# Reshaping a nanobody against a Sphingomonas PqqD family protein

The target, a PqqD family protein from Sphingomonas or one domain of it: MSADNPTFVRARDLLEAELGDELVALDARDGLCFGFNDVATAIWRQLATPTALSDLVDHLVADYDVTPTQCREDVSAALEIMAEHRLIRTI

The starting binder, a nanobody (VHH): QVQLVESGGGLVQAGGSLRLSCAASGITSSIYRVGWYRQAPGKERELVAGIYSLAFITYYADSVKGRFTISRDNAKNTVYLQMNSLKPEDTAVYYCAAQLTRNRGFDYWGQGTQVTVSS

Predicted structure:
């Protein structure tokens, strides 16, 4: 497995409430409440189990009518934000 | 040079609502995120809410969750803070701040707008 296709997984359990395709989530430890749009919510759900970047992109391309290149950019941006808040980790 | 101008502050009774605006100008590239911070007299500046440019994720301090909502209008380069169910404890000067790139801090700050919540 190369570093070009890292695997991610949730690093925290959050208290979640669904609002349609979106999510509101509380991190009681750090005292922040997060709002995830539909794309971020889909990513977060997949990361309940370890998931490779390529698999995340494939899943979302199938569900969202976008090019694979644009999808990878959007997924990578969302993962960077989640990692900044220590919501996910790389395995 | 990026300039941030807050507006929408004022005096409101407890239980009321206000909407703050943070208008950005002088932008030559995209902004990574915008945050709202507040500072009450004699207190340290504290985080209120933040929104990333891609708007995938927003976040809120525990003290304002469920009452405040951050949003963005890309066409106007403006970020809003909708504040509902206001409490006297929300009285502060509210600042917006911009982080231009992921590996920098919040380098640009507005001058602030006063919010006063009377009991």
């Amino acid at each position: 497995m190369s570093a070009d296709n890292p695997t991610f997984v949730r690093a925290r359990d959050l208290l979640e409430a669904e609002l349609g395709d979106e999510l509101v989530a509380l991190d009681a430890r750090d005292g922040l409440c997060f709002g995830f749009n539909d794309v971020a919510t889909a990513i977060w759900r997949q990361l309940a189990t370890p998931t490779a970047l390529s698999d995340l992109v494939d899943h979302l391309v199938a569900d969202y009518d976008v090019t694979p290149t644009q999808c990878r950019e959007d997924v990578s941006a969302a993962l960077e934000i989640m990692a900044e808040h220590r919501l996910i980790r790389t395995i | 040079q990026v300039q941030l101008v807050e507006s929408g502050g004022g005096l409101v009774q407890a239980g009321g609502s206000l909407r703050l605006s943070c208008a950005a100008s002088g932008i030559t590239s995209s902004i990574y995120r915008v945050g709202w911070y507040r500072q009450a007299p004699g207190k340290e500046r504290e985080l209120v809410a933040g929104i990333y440019s891609l708007a995938f994720i927003t976040y809120y301090a525990d003290s304002v969750k469920g009452r405040f909502t951050i949003s963005r209008d890309n066409a106007k380069n403006t970020v809003y803070l909708q504040m509902n169910s206001l409490k006297p404890e929300d009285t502060a000067v509210y600042y917006c701040a911009a982080q231009l790139t992921r590996n920098r801090g919040f380098d640009y700050w507005g001058q602030g707008t006063q919010v006063t919540v009377s009991s």

The site has two parts. One is an exposed strand running through target Cys33, Phe34 and Gly35 into a loop at Asn37. The other is a helical surface, where hydrophobic Ile81 and Met82 sit beside Glu80, Glu84 and His85. The nanobody's CDR2 and the framework after it pair with the strand through backbone hydrogen bonds, while CDR1 and CDR3 reach the glutamates.

All structures here are computed, and every effect on binding comes from calculation rather than experiment. Residues are numbered sequentially along each chain, not by an antibody scheme. Mutations are always in the binder, and each round is compared with the incumbent, the best design so far.

## Round 1

Y52L replaces a CDR2 tyrosine that lies against target Ile81 and hydrogen-bonds to His85. The variant is much less likely to bind, by the model, and is dropped. It finds no reliable docking position, so there are no new contacts to read. Leucine offers neither the ring nor the hydroxyl, but we cannot tell whether either loss is the cause.

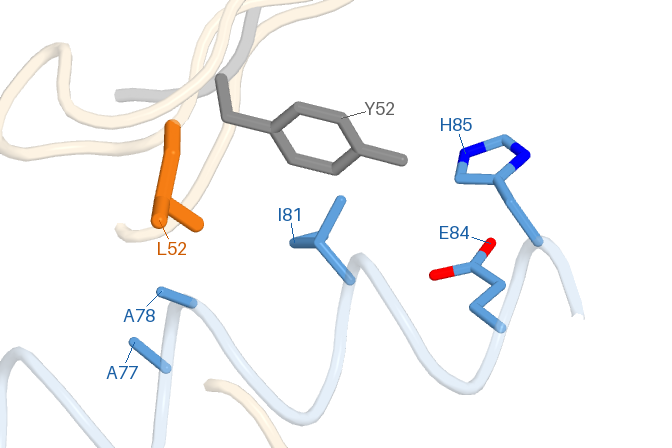
Y52L near target Ile81, Glu84 and His85, with the old side chain gray, the new one orange and target residues blue. Here and below, any dashes link polar atoms that lie close in one sampled model; the text follows the consensus of the predictions, so the two can differ.

## Round 2

L54G removes a CDR2 side chain that only grazes target Ala77. The mutation is predicted to be beneficial and gives us a new incumbent. Gly54 has no persistent contact with the target, so any gain is probably indirect: glycine may let the loop settle more comfortably against the site.

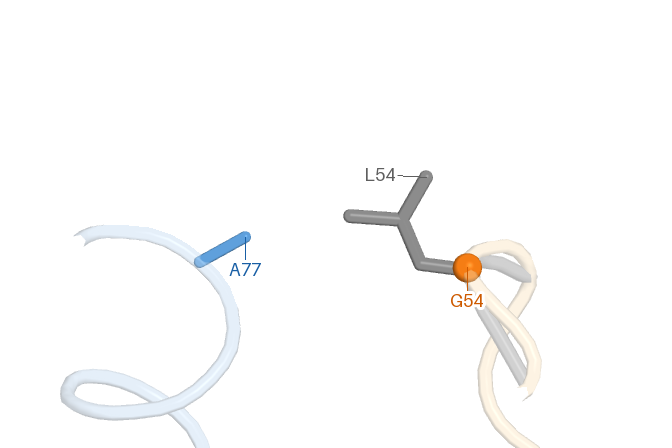
L54G beside target Ala77.

## Round 3

Y32K puts a positive charge in CDR1, where the tyrosine hydrogen-bonds to target Glu84. It comes out far behind in the prediction. Lys32 does form a salt bridge with Glu84, but binder Arg102 loses its own with Glu80. With binder Arg33 also on Glu84, the lysine may crowd too much positive charge into this patch.

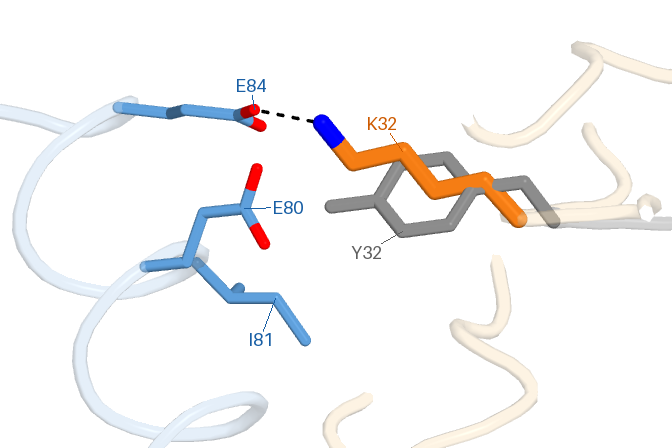
Y32K with target Glu80, Ile81 and Glu84.

## Round 4

R33K, T58H and Y59F arrive together. In CDR1, Arg33 pairs with target Glu84; in CDR2, Thr58 bonds backbone to backbone with Gly35, and Tyr59 rests on Phe34 and His85. The combination is predicted to be strongly deleterious. Yet all those interactions survive, and His58 and binder Tyr52 add packing on target Gly35 and Glu84, respectively. The contacts do not explain the loss.

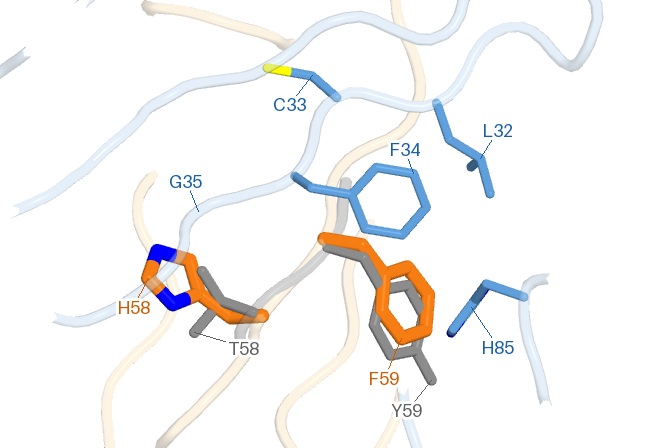
Y59F and T58H along target Leu32 to Gly35, with His85.

## Round 5

R33A removes the arginine that pairs with target Glu84. F56L shrinks a CDR2 residue that covers target Asn37, Val39 and Asp74 and shares a backbone hydrogen bond with Asn37. By the model, this pair is far less likely to bind, and no dependable complex emerges. Losing the salt bridge is a plausible cause, though the two mutations are not separated here.

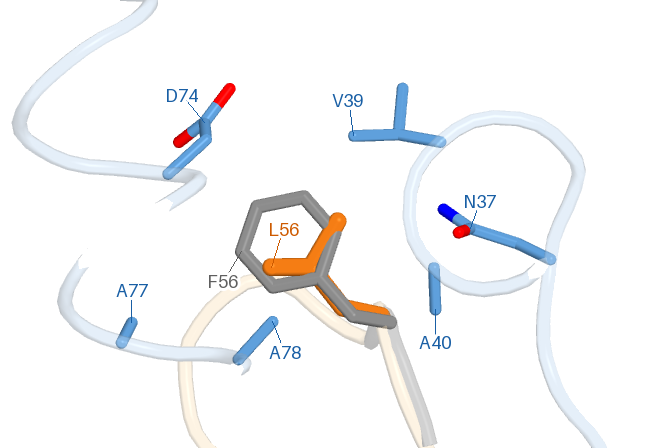
F56L among target Asn37, Val39, Asp74 and Ala78.

## Round 6

Y59Q exchanges the ring lying on target Phe34 and His85 for a flexible amide. The design falls behind in the prediction. Gln59 keeps Phe34 but loses His85, while binder Tyr32 picks up target Ile81. A polar side chain is probably a poorer cover for this largely aromatic surface.

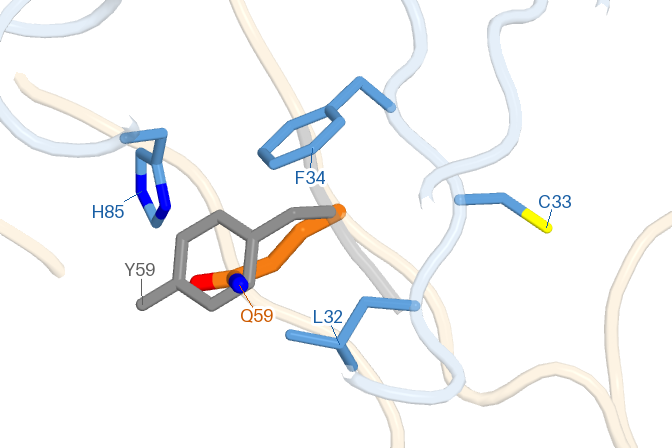
Y59Q near target Phe34 and His85.

## Round 7

I57L and T58V alter neighbors in CDR2. Ile57 nestles among target Phe36, Ala40, Ile81 and Met82, and Thr58 makes its backbone bond to Gly35. Together they are predicted to be deleterious. Val58 keeps that bond and adds packing on Gly35, but Leu57 trades Ala40 and Met82 for Phe34, and the salt bridge from binder Arg102 to target Glu80 disappears. Isoleucine's branching may fit the hollow better, although either mutation could be responsible.

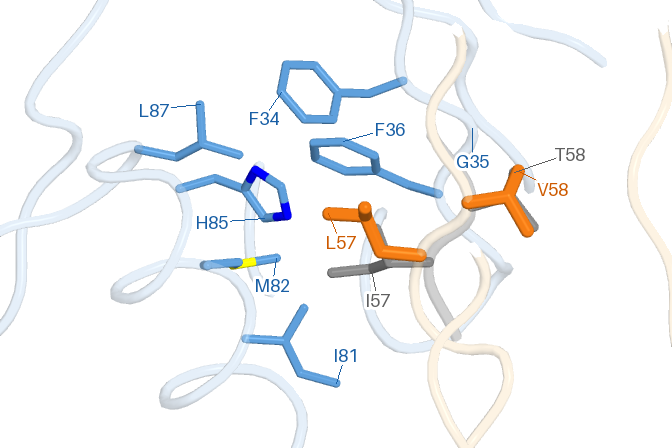
I57L and T58V with target Phe34, Gly35, Phe36, Ile81 and Met82.

## Round 8

Y32I removes the hydrogen bond to target Glu84, and A55V enlarges a CDR2 residue that just brushes Asn37. The result comes out well behind in the prediction. Ile32 holds no stable contact. Val55 reaches target Ala40, Asp74 and Ala78, but binder Phe56 loses Val39 and Asp74, and Ile57 loses Met82. The valine may be gaining its contacts by displacing its neighbors, though its effect is not isolated.

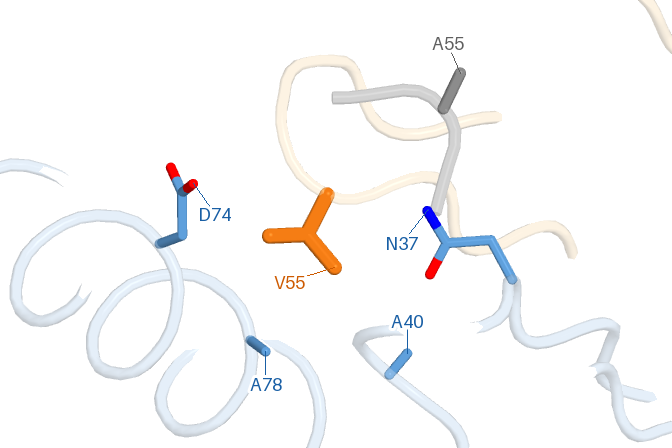
A55V with target Asn37, Ala40, Asp74 and Ala78, the old binder superimposed on the new pose.

## Round 9

Y59F, now alone, takes only the hydroxyl off the ring that meets target Phe34 and His85. The model makes this variant much less likely to bind. Phe59 retains Phe34 but not His85, and binder Asp62 loses its backbone bond to target Gly31. That suggests a shift along the strand, though why so small a change costs so much is unclear. This mutation could account for round 4 by itself.

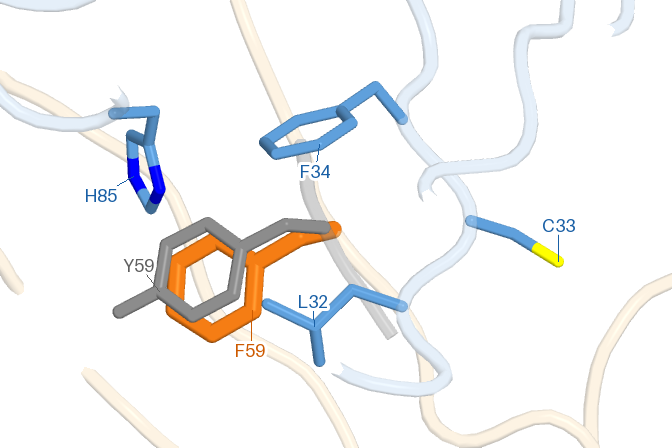
Y59F beside target Leu32, Cys33, Phe34 and His85.

## Round 10

Y32F and Y52D change two tyrosines: the first hydrogen-bonds to target Glu84, and the second bonds to His85 and leans on Ile81. The predicted effect is deleterious. Both hydrogen bonds go, leaving Phe32 against Glu80 and Ile81, and Asp52 against Ile81. An aspartate so near an acidic helix may also be unfavorable, but the blame cannot be divided.

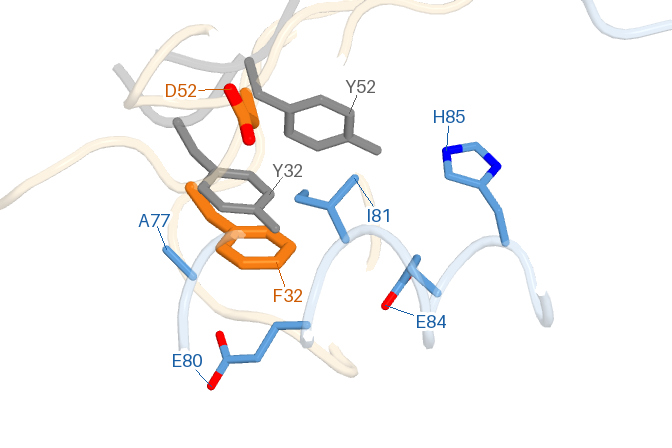
Y32F and Y52D facing target Glu80, Ile81, Glu84 and His85.

## Round 11

Y52F strips the hydroxyl from the tyrosine at target Ile81 and His85, while Y59R puts a charge where a ring meets Phe34 and His85. The pair lands far behind in the prediction, and the nanobody cannot be placed with confidence. Disturbing both partners of His85 at once may be the trouble, but there is no trustworthy structure to check.

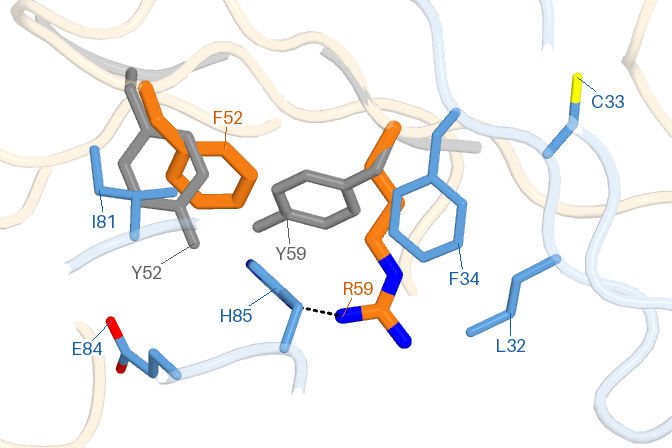
Y59R and Y52F near target Phe34, Ile81 and His85.

## Round 12

T58R lengthens a residue whose contribution is its backbone bond to target Gly35. The variant is less likely to bind, by the model. Arg58 preserves that bond and adds a salt bridge to target Glu22, so the contacts alone do not account for the decline. Perhaps a peripheral ion pair repays too little of the cost of ordering a long side chain, and threonine suits a strand better.

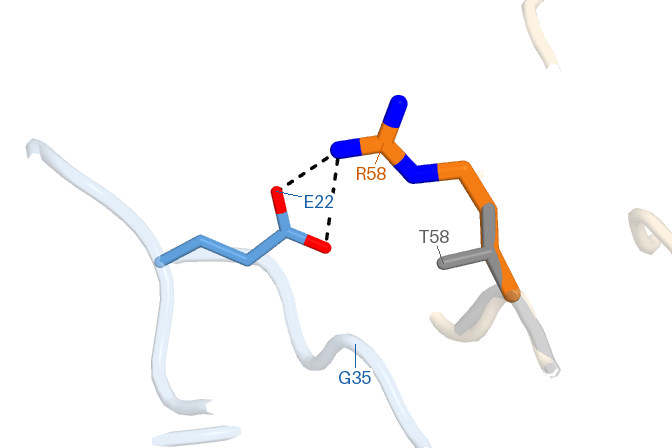
T58R with target Glu22 and Gly35.

## Round 13

Y52R replaces the tyrosine at target Ile81 and His85, and R102M neutralizes the CDR3 arginine that lies along Glu80 and pairs with it. This is predicted to be severely deleterious, and no credible binding mode remains. A long, charged side chain at 52 may fit poorly over Ile81, but we cannot separate that from the change in CDR3.

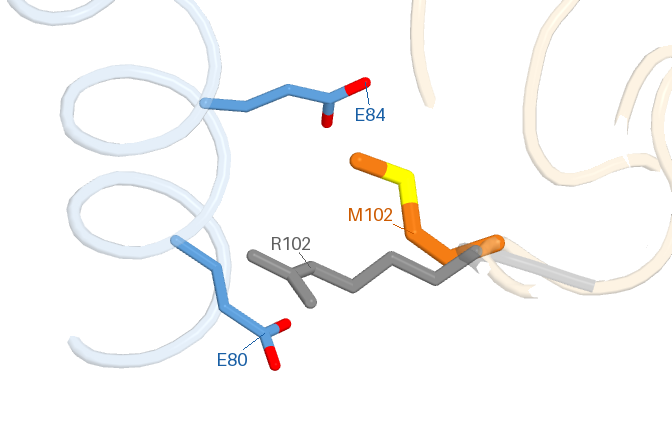
R102M near target Glu80 and Glu84, the variant superimposed on the earlier design's pose.

## Round 14

Y52S, F56L and R102G all make side chains smaller. Tyr52 contacts target Ile81 and His85, Phe56 covers Asn37, Val39 and Asp74, and Arg102 pairs with Glu80. The trio comes out ahead in the prediction, and all three mutations join L54G in the incumbent.

Ser52 only skims Ile81 and Gly102 has no lasting contact, while Leu56 keeps the phenylalanine's interactions and adds target Ala78. CDR1 also rearranges: binder Tyr32 gives up its bond to Glu84 and settles on Ala77 and Glu80, and Arg33 gains Ile81. Removing bulk may let CDR1 approach the helix more closely. No single mutation earns the credit, but neither Tyr52 nor Arg102 is indispensable. Leucine's acceptance at 56 also points suspicion at R33A in round 5.

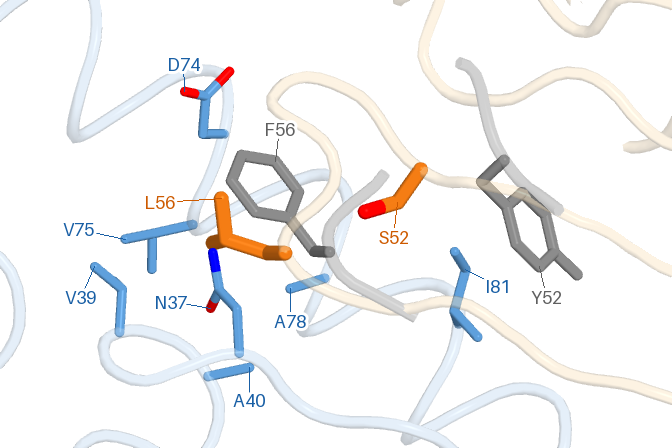
F56L and Y52S with target Asn37, Val39, Asp74, Ala78 and Ile81.

## Round 15

Y32K returns, accompanied by Y59I. In this incumbent, Tyr32 rests on target Ala77 and Glu80, and Tyr59 on Phe34 and Ile81. The double mutant is more likely to bind, by the model, and both mutations are carried forward.

Lys32 lies across Ala77, Glu80 and Ile81 and forms salt bridges with both Glu80 and Glu84. Ile59 fits against target Leu32, Phe34 and His85. New hydrogen bonds run from binder Arg33 to His85, from Gln99 to Glu84, and from the Gly102 backbone to Glu80. The contrast with round 3 suggests that lysine suits this position once Arg102 no longer competes for the acidic patch, although the other changes, including Y59I, could matter as much.

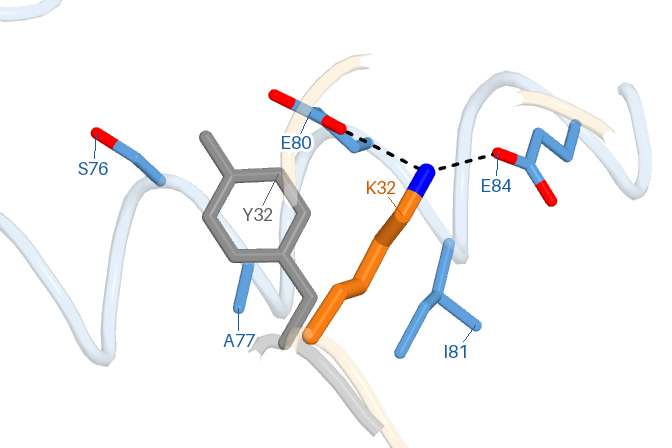
Y32K with target Ala77, Glu80, Ile81 and Glu84.

## Round 16

L56G deletes the side chain that fills the space among target Asn37, Val39, Asp74 and Ala78. The mutation is predicted to be strongly deleterious. The backbone bond to Asn37 persists, but the packing from this position is gone. Binder Ala55 gains Ala77 and Ala78, while Lys32 loses Ala77 and Ile81, and Arg33 loses Ile81. The leucine probably both fills a pocket and holds the nanobody at an angle that suits CDR1.

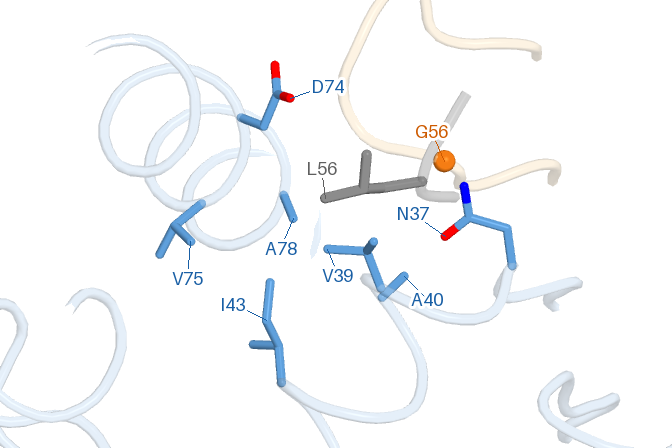
L56G among target Asn37, Val39, Asp74 and Ala78.

## Round 17

L56Y puts a larger, aromatic side chain into that same space by target Asn37, Val39, Asp74 and Ala78. The change is predicted to be about neutral, and the incumbent stays. Tyr56 keeps the leucine's contacts and extends to target Val75. The pocket seems to need filling but to accept either an aliphatic or an aromatic group.

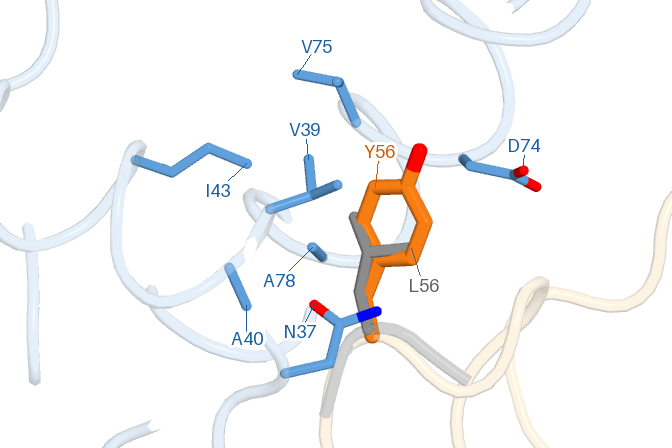
L56Y with target Asn37, Val39, Asp74, Val75 and Ala78.

## The resulting design and what the target wants

The best design is that of round 15, carrying Y32K, Y52S, L54G, F56L, Y59I and R102G. Its modelled interface is confident, and it finishes far ahead of the start in the prediction.

Its sequence: QVQLVESGGGLVQAGGSLRLSCAASGITSSIKRVGWYRQAPGKERELVAGISSGALITIYADSVKGRFTISRDNAKNTVYLQMNSLKPEDTAVYYCAAQLTGNRGFDYWGQGTQVTVSS

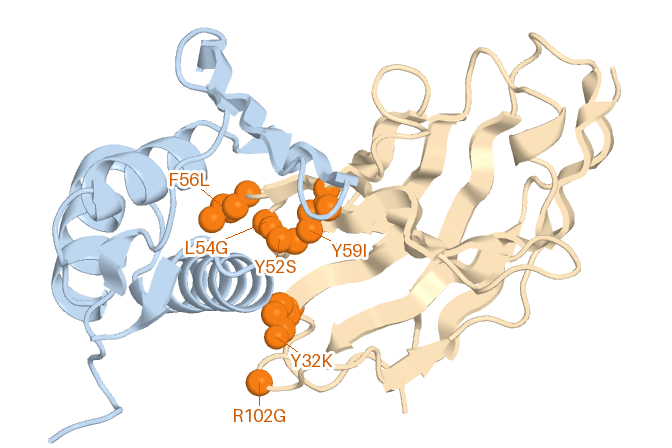
The final complex, with the target pale blue, the binder pale orange and side chains that differ from the start as orange spheres.

The predictions favor a binder that keeps its backbone paired with the target: binder positions 56, 58, 60 and 62 bond to Asn37, Gly35, Cys33 and Gly31, respectively. Beside that seam they favor hydrophobic packing, with leucine or tyrosine at 56 toward target Val39 and Ala78, and isoleucine at 57 against Phe36, Ile81 and Met82. Position 59 covers target Phe34 and His85 and is sensitive to shape: isoleucine serves in the best design, whereas phenylalanine and glutamine fare worse than tyrosine.

On the helix, the preferred arrangement has binder Lys32 and Arg33 engaging target Glu80 and Glu84, supported by Gln99, with Ser53 hydrogen-bonding to Asp74. It comes with small residues at binder positions 52, 54 and 102, although only glycine at 54 is tested alone.

The predictions argue against emptying the pocket at 56, putting leucine at 52 in the starting design, or adding lysine at 32 while Arg102 remains. Nor do they reward a new salt bridge for its own sake, as arginine at 58 shows. Each added contact has to be weighed against what it displaces.